# A nanobody against the aromatic patch of a DUF3892 protein

Two phenylalanines, a cysteine and a pair of prolines make an awkward binding site when polar loops run beside them. A binder has to cover the greasy surface without stranding polar groups away from water. The target here is a bacterial DUF3892 domain-containing protein, and the binder is a nanobody. All structures and binding effects are computational predictions, with no experimental measurement behind them.

Target sequence: MISRHQIFCINKSQRANPHERILSIGGFNSDGSRWKLSQQEAIKGIESGKWEFYVSNGGTRVDVIIATSIYDNKYIKTVPDGLYPDNLLSLPECPD

Starting nanobody: EVQLVESGGGLVQAGGSLRLSCVASGIGANLDYMAWYRQPPGNERDWVATIFYGLTAYADSVKGRFTVSRDNAKNTLYLQMNSLEPEDTATYYCWDYNKKIWGQGTLVTVSS

Backbone model:
């Protein structure tokens, strides 16, 4: 059974390349505890079929997918929804 | 210092509805990162719902029945509880994640 998780927050670097800005993603478990994963961990989970991720935009779930940069590096992004170009990068910073 | 005061609890029959309020006051009070918890009689405090910068998360046991919202002008967090069941009987607390403070609680009793 694949687990679906809402991403509530991200941590990002100040890198100019937007595909390298996401360091980690975070959210809340069903018991109210926080979870946090590096981008690399999230990619491995998606590729192995262990996890699926989404963000909420106005009550609508937008799926998170793996993409490849022009430098052949994997990263995560939201599927285009036609309304907002970068739902993942607009999320709040994860709390410490 | 920030203080949290819950209200709106009471006795309600199964299938009924209640709306709880949590008023935050004091210097630095805000509602960006808050939660509702509940403590059933004789049990541990359980997470109910979180609000994080307008995003909401719910425990599986309350999804579809409970809704958290806020009114920033009144510094008030709400928990709308519909389709109440006897298992929802508990003292309900609001929690401020940033300040790490609890309110005093408000008792909800759901009779069958």
């Amino acid at each position: 059974m694949i687990s679906r998780h809402q991403i509530f927050c991200i941590n990002k670097s100040q890198r100019a390349n937007p595909h390298e800005r996401i360091l980690s993603i975070g959210g809340f478990n069903s018991d109210g505890s926080r979870w946090k994963l590096s981008q690399q961990e999230a990619i491995k989970g998606i590729e192995s079929g262990k996890w699926e991720f989404y963000v909420s935009n106005g009550g609508t779930r937008v799926d998170v997918i793996i993409a490849t940069s022009i430098y052949d590096n994997k990263y995560i992004k939201t599927v285009p929804d036609g309304l907002y170009p970068d739902n993942l990068l607009s999320l709040p910073e994860c709390p410490d | 210092e920030v203080q949290l005061v819950e209200s709106g609890g009471g006795l309600v029959q199964a299938g009924g509805s209640l709306r709880l309020s949590c008023v935050a006051s004091g210097i630095g009070a805000n509602l960006d990162y808050m939660a509702w918890y509940r403590q059933p009689p004789g049990n541990e405090r359980d997470w109910v719902a979180t609000i994080f910068y307008g995003l909401t998360a719910y425990a599986d046991s309350v999804k579809g029945r409970f809704t958290v919202s806020r009114d920033n002008a009144k510094n008030t967090l709400y928990l709308q509880m519909n389709s109440l069941e006897p298992e929802d009987t508990a003292t309900y607390y609001c929690w401020d994640y940033n300040k790490k403070i609890w309110g005093q609680g408000t008792l909800v009793t759901v009779s069958s």

Numbering is sequential along each chain, with no antibody scheme. The target presents Phe8, Cys9 and Phe28 on strands, flanked by the Ser30–Asp31–Gly32 turn and a tail carrying Pro92 and Pro95. The nanobody meets it mainly through CDR2, helped by Tyr33 of CDR1 and framework Trp47. Each mutant is built on the baseline, the best design so far, and compared with it.

## CDR2 and the adjoining CDR1

The first edit is L55N, at a CDR2 leucine that rests on target Phe8. If it is made, the nanobody is predicted to bind worse. No reliable binding geometry emerges, plausibly because an amide is a poor substitute for hydrocarbon against an aromatic ring.

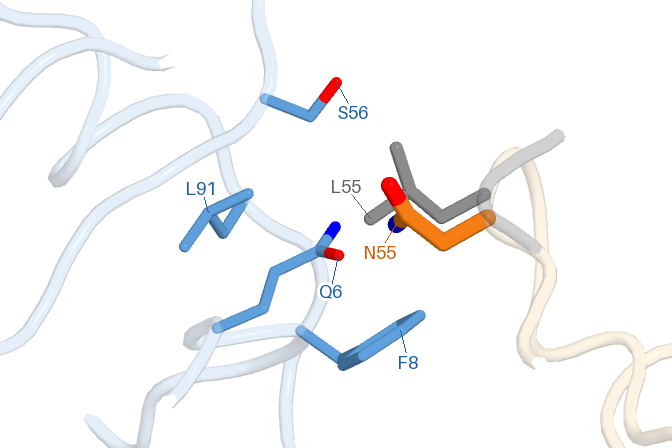
L55N beside target Gln6, Phe8 and Leu91, with the old side chain gray, the new one orange and target residues blue. Each close-up shows one of several predicted models, with close polar atoms joined by dashes; only those that persist from model to model count as bonds in the text.

Next, Y33F removes the hydroxyl from a ring lying against target Phe28 and Pro95, while Y53S shortens a CDR2 residue touching Pro92. The computed verdict is reduced binding. The complex is too uncertain to read, and either edit could be responsible.

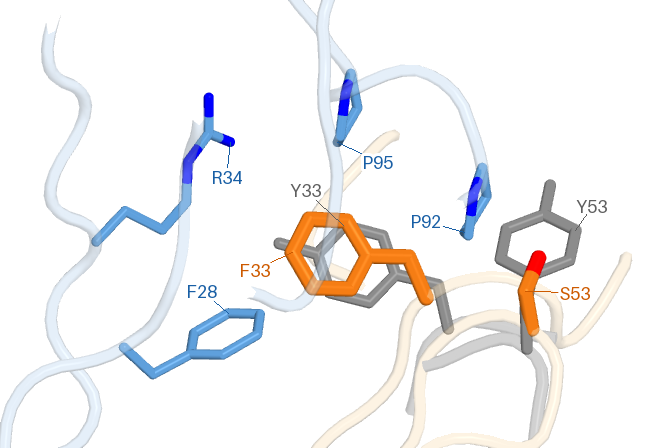
Y33F and Y53S with target Phe28, Pro92 and Pro95.

Another mutant combines F52Y, L55F, T56I and Y97E. Binder Phe52 is central, touching target Phe8, Cys9, Phe28, Pro92 and Pro95. Leu55 covers Phe8, Thr56 grazes Gln6 and Phe8, and Tyr97 in CDR3 has no lasting contact. Set against the baseline, the mutant's predicted binding is inferior. It finds no convincing placement, and the four effects cannot be separated.

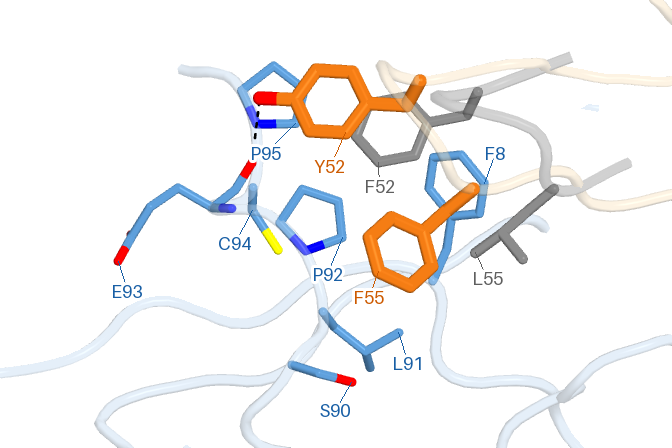
F52Y and L55F with target Phe8, Pro92 and Pro95.

Y33F, at the ring against target Phe28 and Pro95, is now paired with A57N, at a CDR2 alanine touching Phe8 and Phe28. Introduced into the baseline, the pair produces a predicted loss in binding. Again the geometry is unresolved. An amide between two aromatic rings may be costly, though A57N is not tested alone.

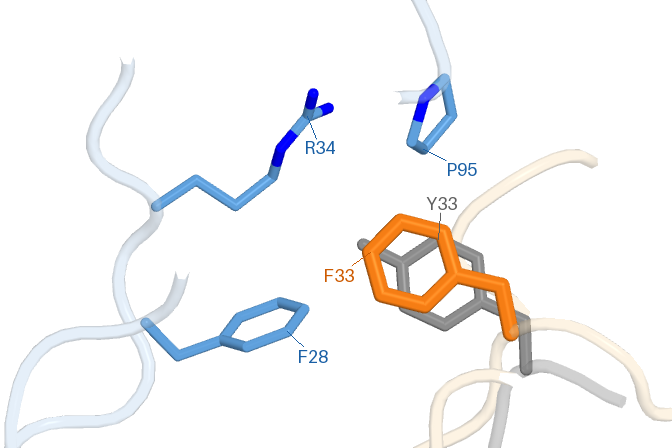
Y33F with target Phe28, Arg34 and Pro95.

## The center of the patch and its neighbors

The same Y33F edit is combined with T50L, in CDR2. Both original residues lean on target Phe28, and Tyr33 also reaches Pro95. The prediction marks this pair as strongly affinity-enhancing. Phe33 and Leu50 keep those same partners, so the gain may lie in the quality of the packing, with two hydroxyls gone and more hydrocarbon against Phe28. Neither edit is isolated, but both are carried into the new baseline.

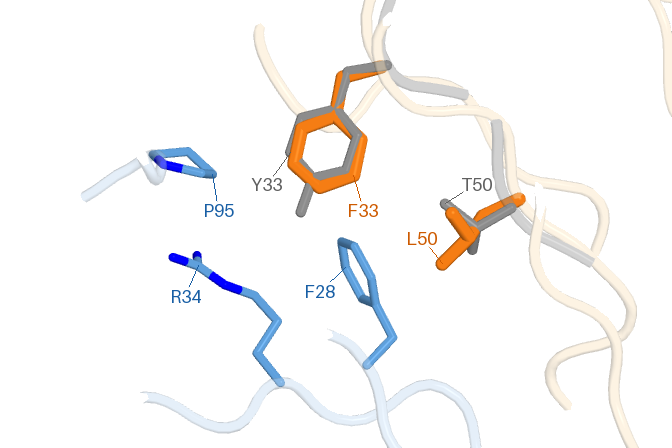
Y33F and T50L with target Phe28, Arg34 and Pro95.

F52V shrinks the central ring that spans target Phe8, Cys9, Phe28 and both prolines. With this edit, the nanobody is expected to bind about equally well. Val52 keeps only Phe8 and Phe28, and binder Ala57 leaves Phe8. Meanwhile Phe33 picks up Cys9, Leu50 reaches Phe8, and Tyr97 settles on Phe28. The neighbors appear to compensate for the missing ring. The baseline keeps Phe52.

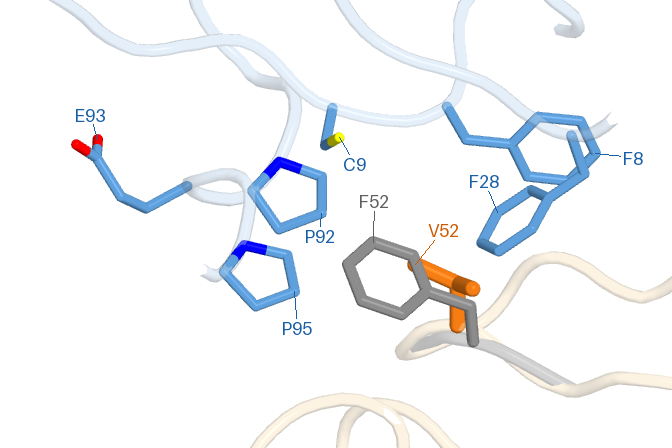
F52V with target Phe8, Cys9, Phe28, Pro92 and Pro95.

F52Y adds a hydroxyl to that same central ring, and Y97F removes one from a residue that brushes target Gly32. The modelled verdict is greatly reduced binding. Tyr52 hydrogen-bonds to the backbone of target Glu93 but loses Cys9 and Phe28. Phe97 only grazes Arg34, which binder Phe33 now contacts. The new hydrogen bond may not repay the lost packing, although Y97F could share the blame.

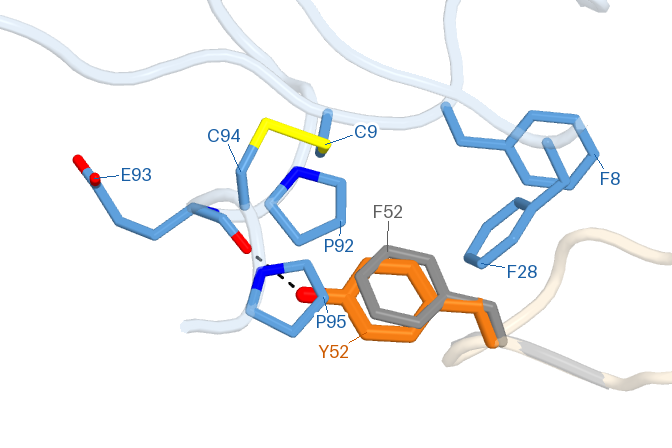
F52Y with target Phe8, Cys9, Phe28 and Glu93.

T56I and A57L enlarge two CDR2 residues near target Phe8, which Thr56 skims and Ala57 sits against. Compared with the baseline, predicted binding is far inferior. Ile56 has no stable partner, Leu57 contacts Phe28 instead, and binder Trp47 loses target Ser30. The added bulk may shift the nanobody out of its seat.

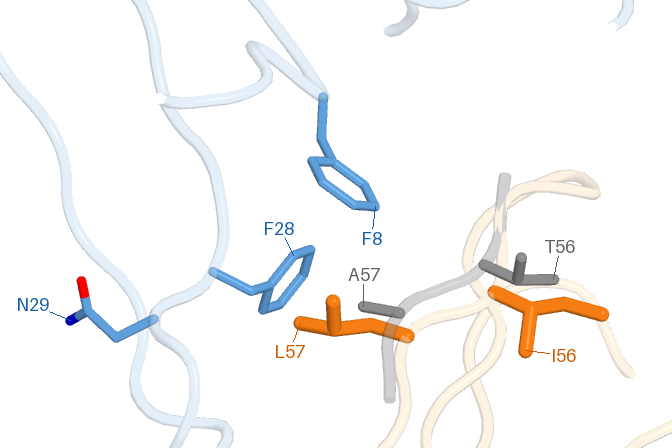
A57L and T56I with target Phe8, Phe28 and Asn29.

F52E and Y53K put charges in place of the central phenylalanine and the tyrosine on target Pro92. Together they produce a large computed loss in binding, with no dependable docking arrangement. Burying a carboxylate among nonpolar side chains is a likely cost, since it must shed water with little in return.

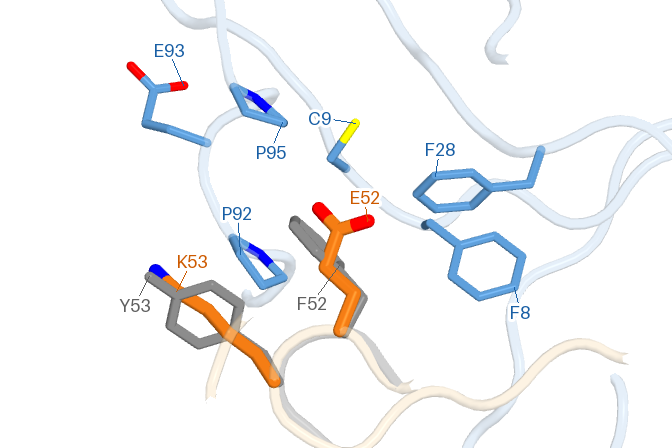
F52E and Y53K, laid onto the earlier design's pose, with target Phe8, Phe28 and Pro92.

Y53N and A57S bring in neutral polar groups where the binder touches target Pro92 and Phe8, respectively. The pair is predicted to be affinity-reducing. Asn53 still meets Pro92, Ser57 keeps only a glancing contact with Phe8, and binder Phe33 gains target Arg34. Poorer nonpolar cover at these two spots could explain the decline.

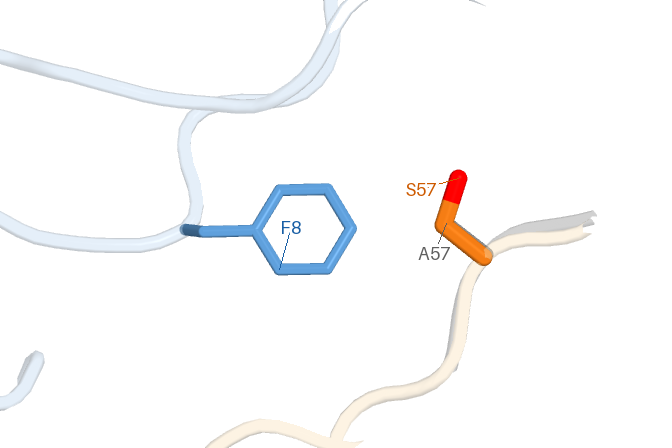
A57S with target Phe8.

## The Phe28 face and the surrounding loops

F33Y and L50T restore the starting residues where Phe33 covers target Phe28 and Pro95 and Leu50 covers Phe28. They come with G54D in CDR2 and N98G in CDR3, at positions lacking persistent contacts. If all four are made, the nanobody is expected to bind far worse. Its placement becomes uncertain. Undoing the earlier gain could account for this, so little is learned about the other two edits.

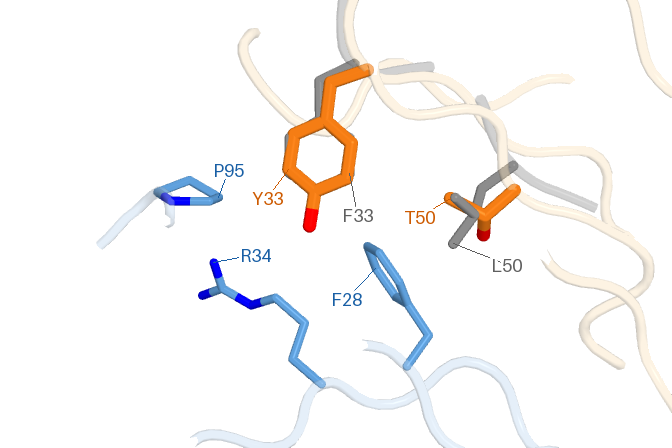
F33Y and L50T with target Phe28, Arg34 and Pro95.

L50N swaps the leucine on target Phe28 for an amide of similar size, while Y53H changes the ring on Pro92. The predicted verdict is sharply reduced binding, and no clear complex forms. Position 50 may need hydrocarbon as well as volume, though the histidine could contribute.

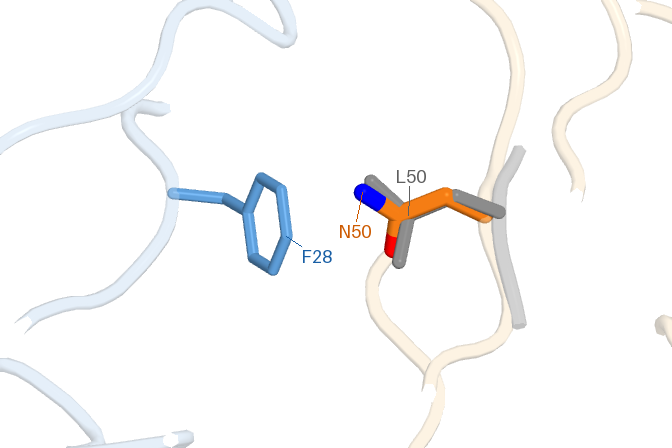
L50N with target Phe28.

T56R and Y97M alter two peripheral residues, which lightly touch target Phe8 and Gly32, respectively. Next to the baseline, modelled binding is much poorer, and the pose is unreliable. Such faint original contacts do not explain so large a drop.

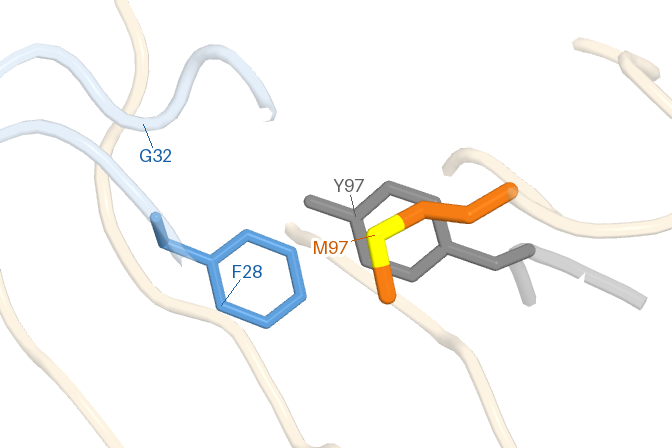
Y97M with target Phe28 and Gly32.

Y53S is now tested alone, removing the ring that lies on target Pro92. Introduced into the baseline, it produces a predicted loss in binding. Ser53 still touches the proline, but presumably covers less of it. Aromatic rings stack well on proline, and a serine cannot reproduce that.

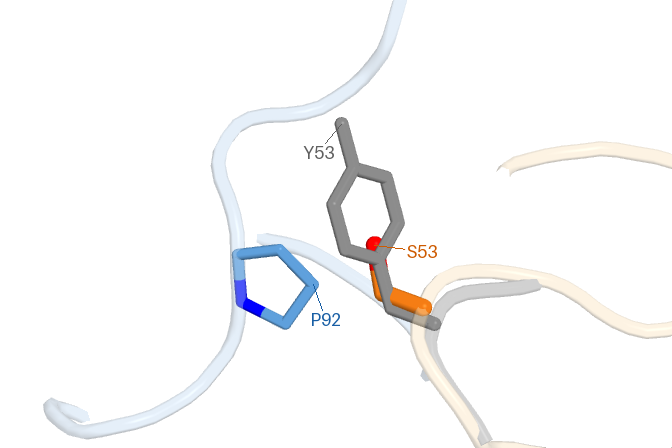
Y53S with target Pro92.

L50F, also alone, enlarges the leucine on target Phe28. It is computed to be strongly affinity-reducing, and leaves no trustworthy pose. Phenylalanine is amply hydrophobic, so the likelier trouble is size or shape, with a rigid ring failing to fit where leucine does.

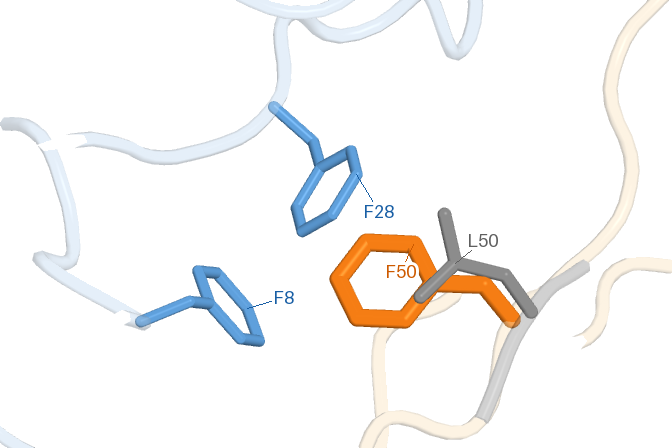
L50F with target Phe8 and Phe28.

F33Q replaces the ring on target Phe28 and Pro95, and A59F enlarges a CDR2 residue that skims Ser30. With both made, the nanobody is predicted to bind about as well as before. Gln33 keeps only Pro95, and Phe59 still just brushes Ser30. Binder Leu50 gains Phe8 and Tyr97 gains Phe28, perhaps making up the difference, while binder Lys63 comes near the like-charged target Arg61. Neither edit is kept.

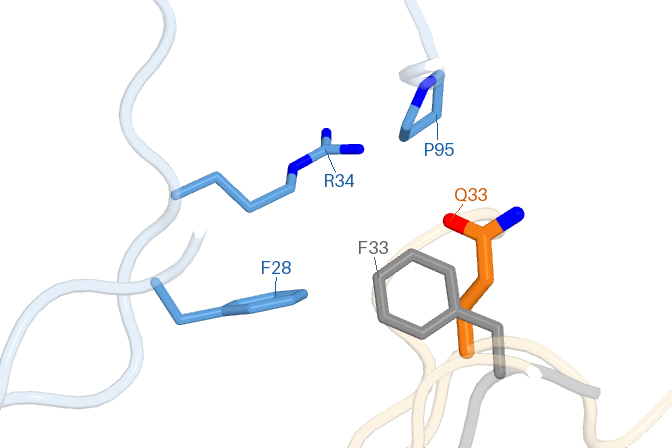
F33Q with target Phe28, Arg34 and Pro95.

## CDR2 and CDR3 along the proline tail

The next mutant carries Y53S, G54D, L55M and N98R. Binder Tyr53 lies on target Pro92 and Leu55 on Phe8, while Gly54 and Asn98 have no regular partners. The computed verdict is improved binding, and all four edits enter the baseline.

Ser53 stays on Pro92, Met55 bridges Phe8 and Pro92, and Asp54 and Arg98 make no sustained contact. Binder Tyr97 now lies on Phe28 and hydrogen-bonds to the Gly32 backbone. Phe33 trades Phe28 for Pro92, Phe52 releases Pro92, and Ala57 leaves Phe8. Since Y53S alone is unfavorable, its companions apparently offset it. The flexible methionine may help cover the proline, but no single edit can be credited.

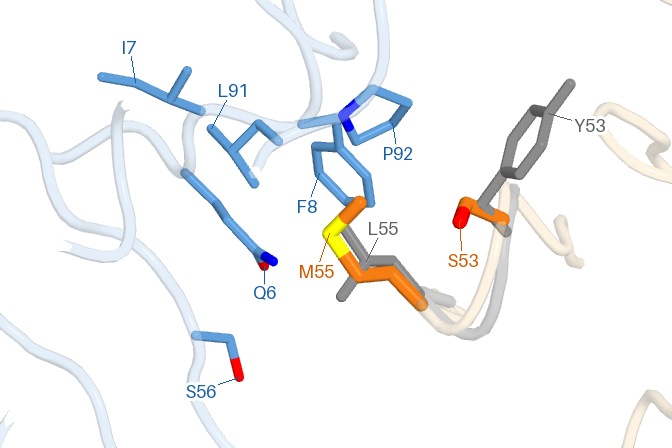
L55M and Y53S with target Phe8, Leu91 and Pro92.

F52V is tried on this baseline, where Phe52 touches target Phe8, Cys9, Phe28 and Pro95. Set against it, the mutant's predicted binding is superior, and the edit is kept. Val52 holds Phe8 and Phe28. Binder Phe33 moves onto Cys9 and Phe28, and both it and Met55 let go of Pro92. Arg98 gains a hydrogen bond to the backbone of target Glu93. The smaller side chain may let CDR3 reach the tail, an advantage that would depend on the intervening edits, since F52V was neutral earlier.

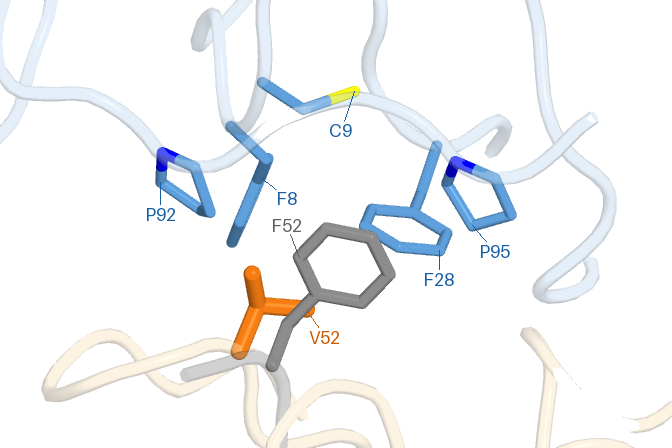
F52V with target Phe8, Cys9, Phe28 and Pro95.

## What the target asks of a binder

This last mutant is the best design overall. It carries Y33F, T50L, F52V, Y53S, G54D, L55M and N98R, has a confidently modelled interface, and is predicted to bind far better than the starting nanobody.

Final nanobody: EVQLVESGGGLVQAGGSLRLSCVASGIGANLDFMAWYRQPPGNERDWVALIVSDMTAYADSVKGRFTVSRDNAKNTLYLQMNSLEPEDTATYYCWDYRKKIWGQGTLVTVSS

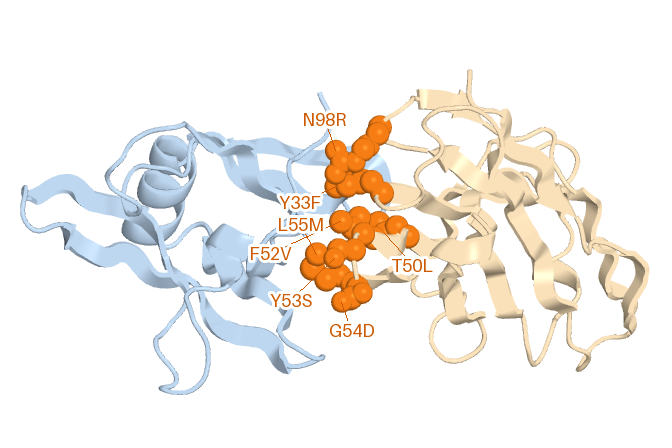
The whole final complex, with the target pale blue, the binder pale orange and side chains that differ from the start as orange spheres.

The predictions favor a closely fitted nonpolar center. Binder Leu50 and Val52 share target Phe8 and Phe28, Met55 covers Phe8 and Leu91, and Phe33 spans Cys9, Phe28 and Pro95. Position 50 does best with a medium aliphatic side chain, and 55 suits a nonpolar chain such as leucine or methionine. Position 52 takes phenylalanine or valine, with valine preferred in the final setting. Position 33 is more forgiving, accepting glutamine in one pairing.

Around that center, the favored design hydrogen-bonds to the target's backbone: Tyr37 and Tyr97 to Gly32, Arg98 to Glu93, and Lys100 to Asp96. Binder Trp47 lies along the Ser30–Gly32 turn, Tyr97 also rests on Phe28 and Arg34, and Arg98 on Pro95. This rim seems to suit aromatic and long basic side chains.

Single edits argue against a ring at binder position 50, asparagine at 55, and trimming Tyr53 without other changes. Combined edits suggest, less firmly, avoiding polar or charged groups at 50 and 52, keeping Thr56 and Ala57, and leaving Tyr97 in place.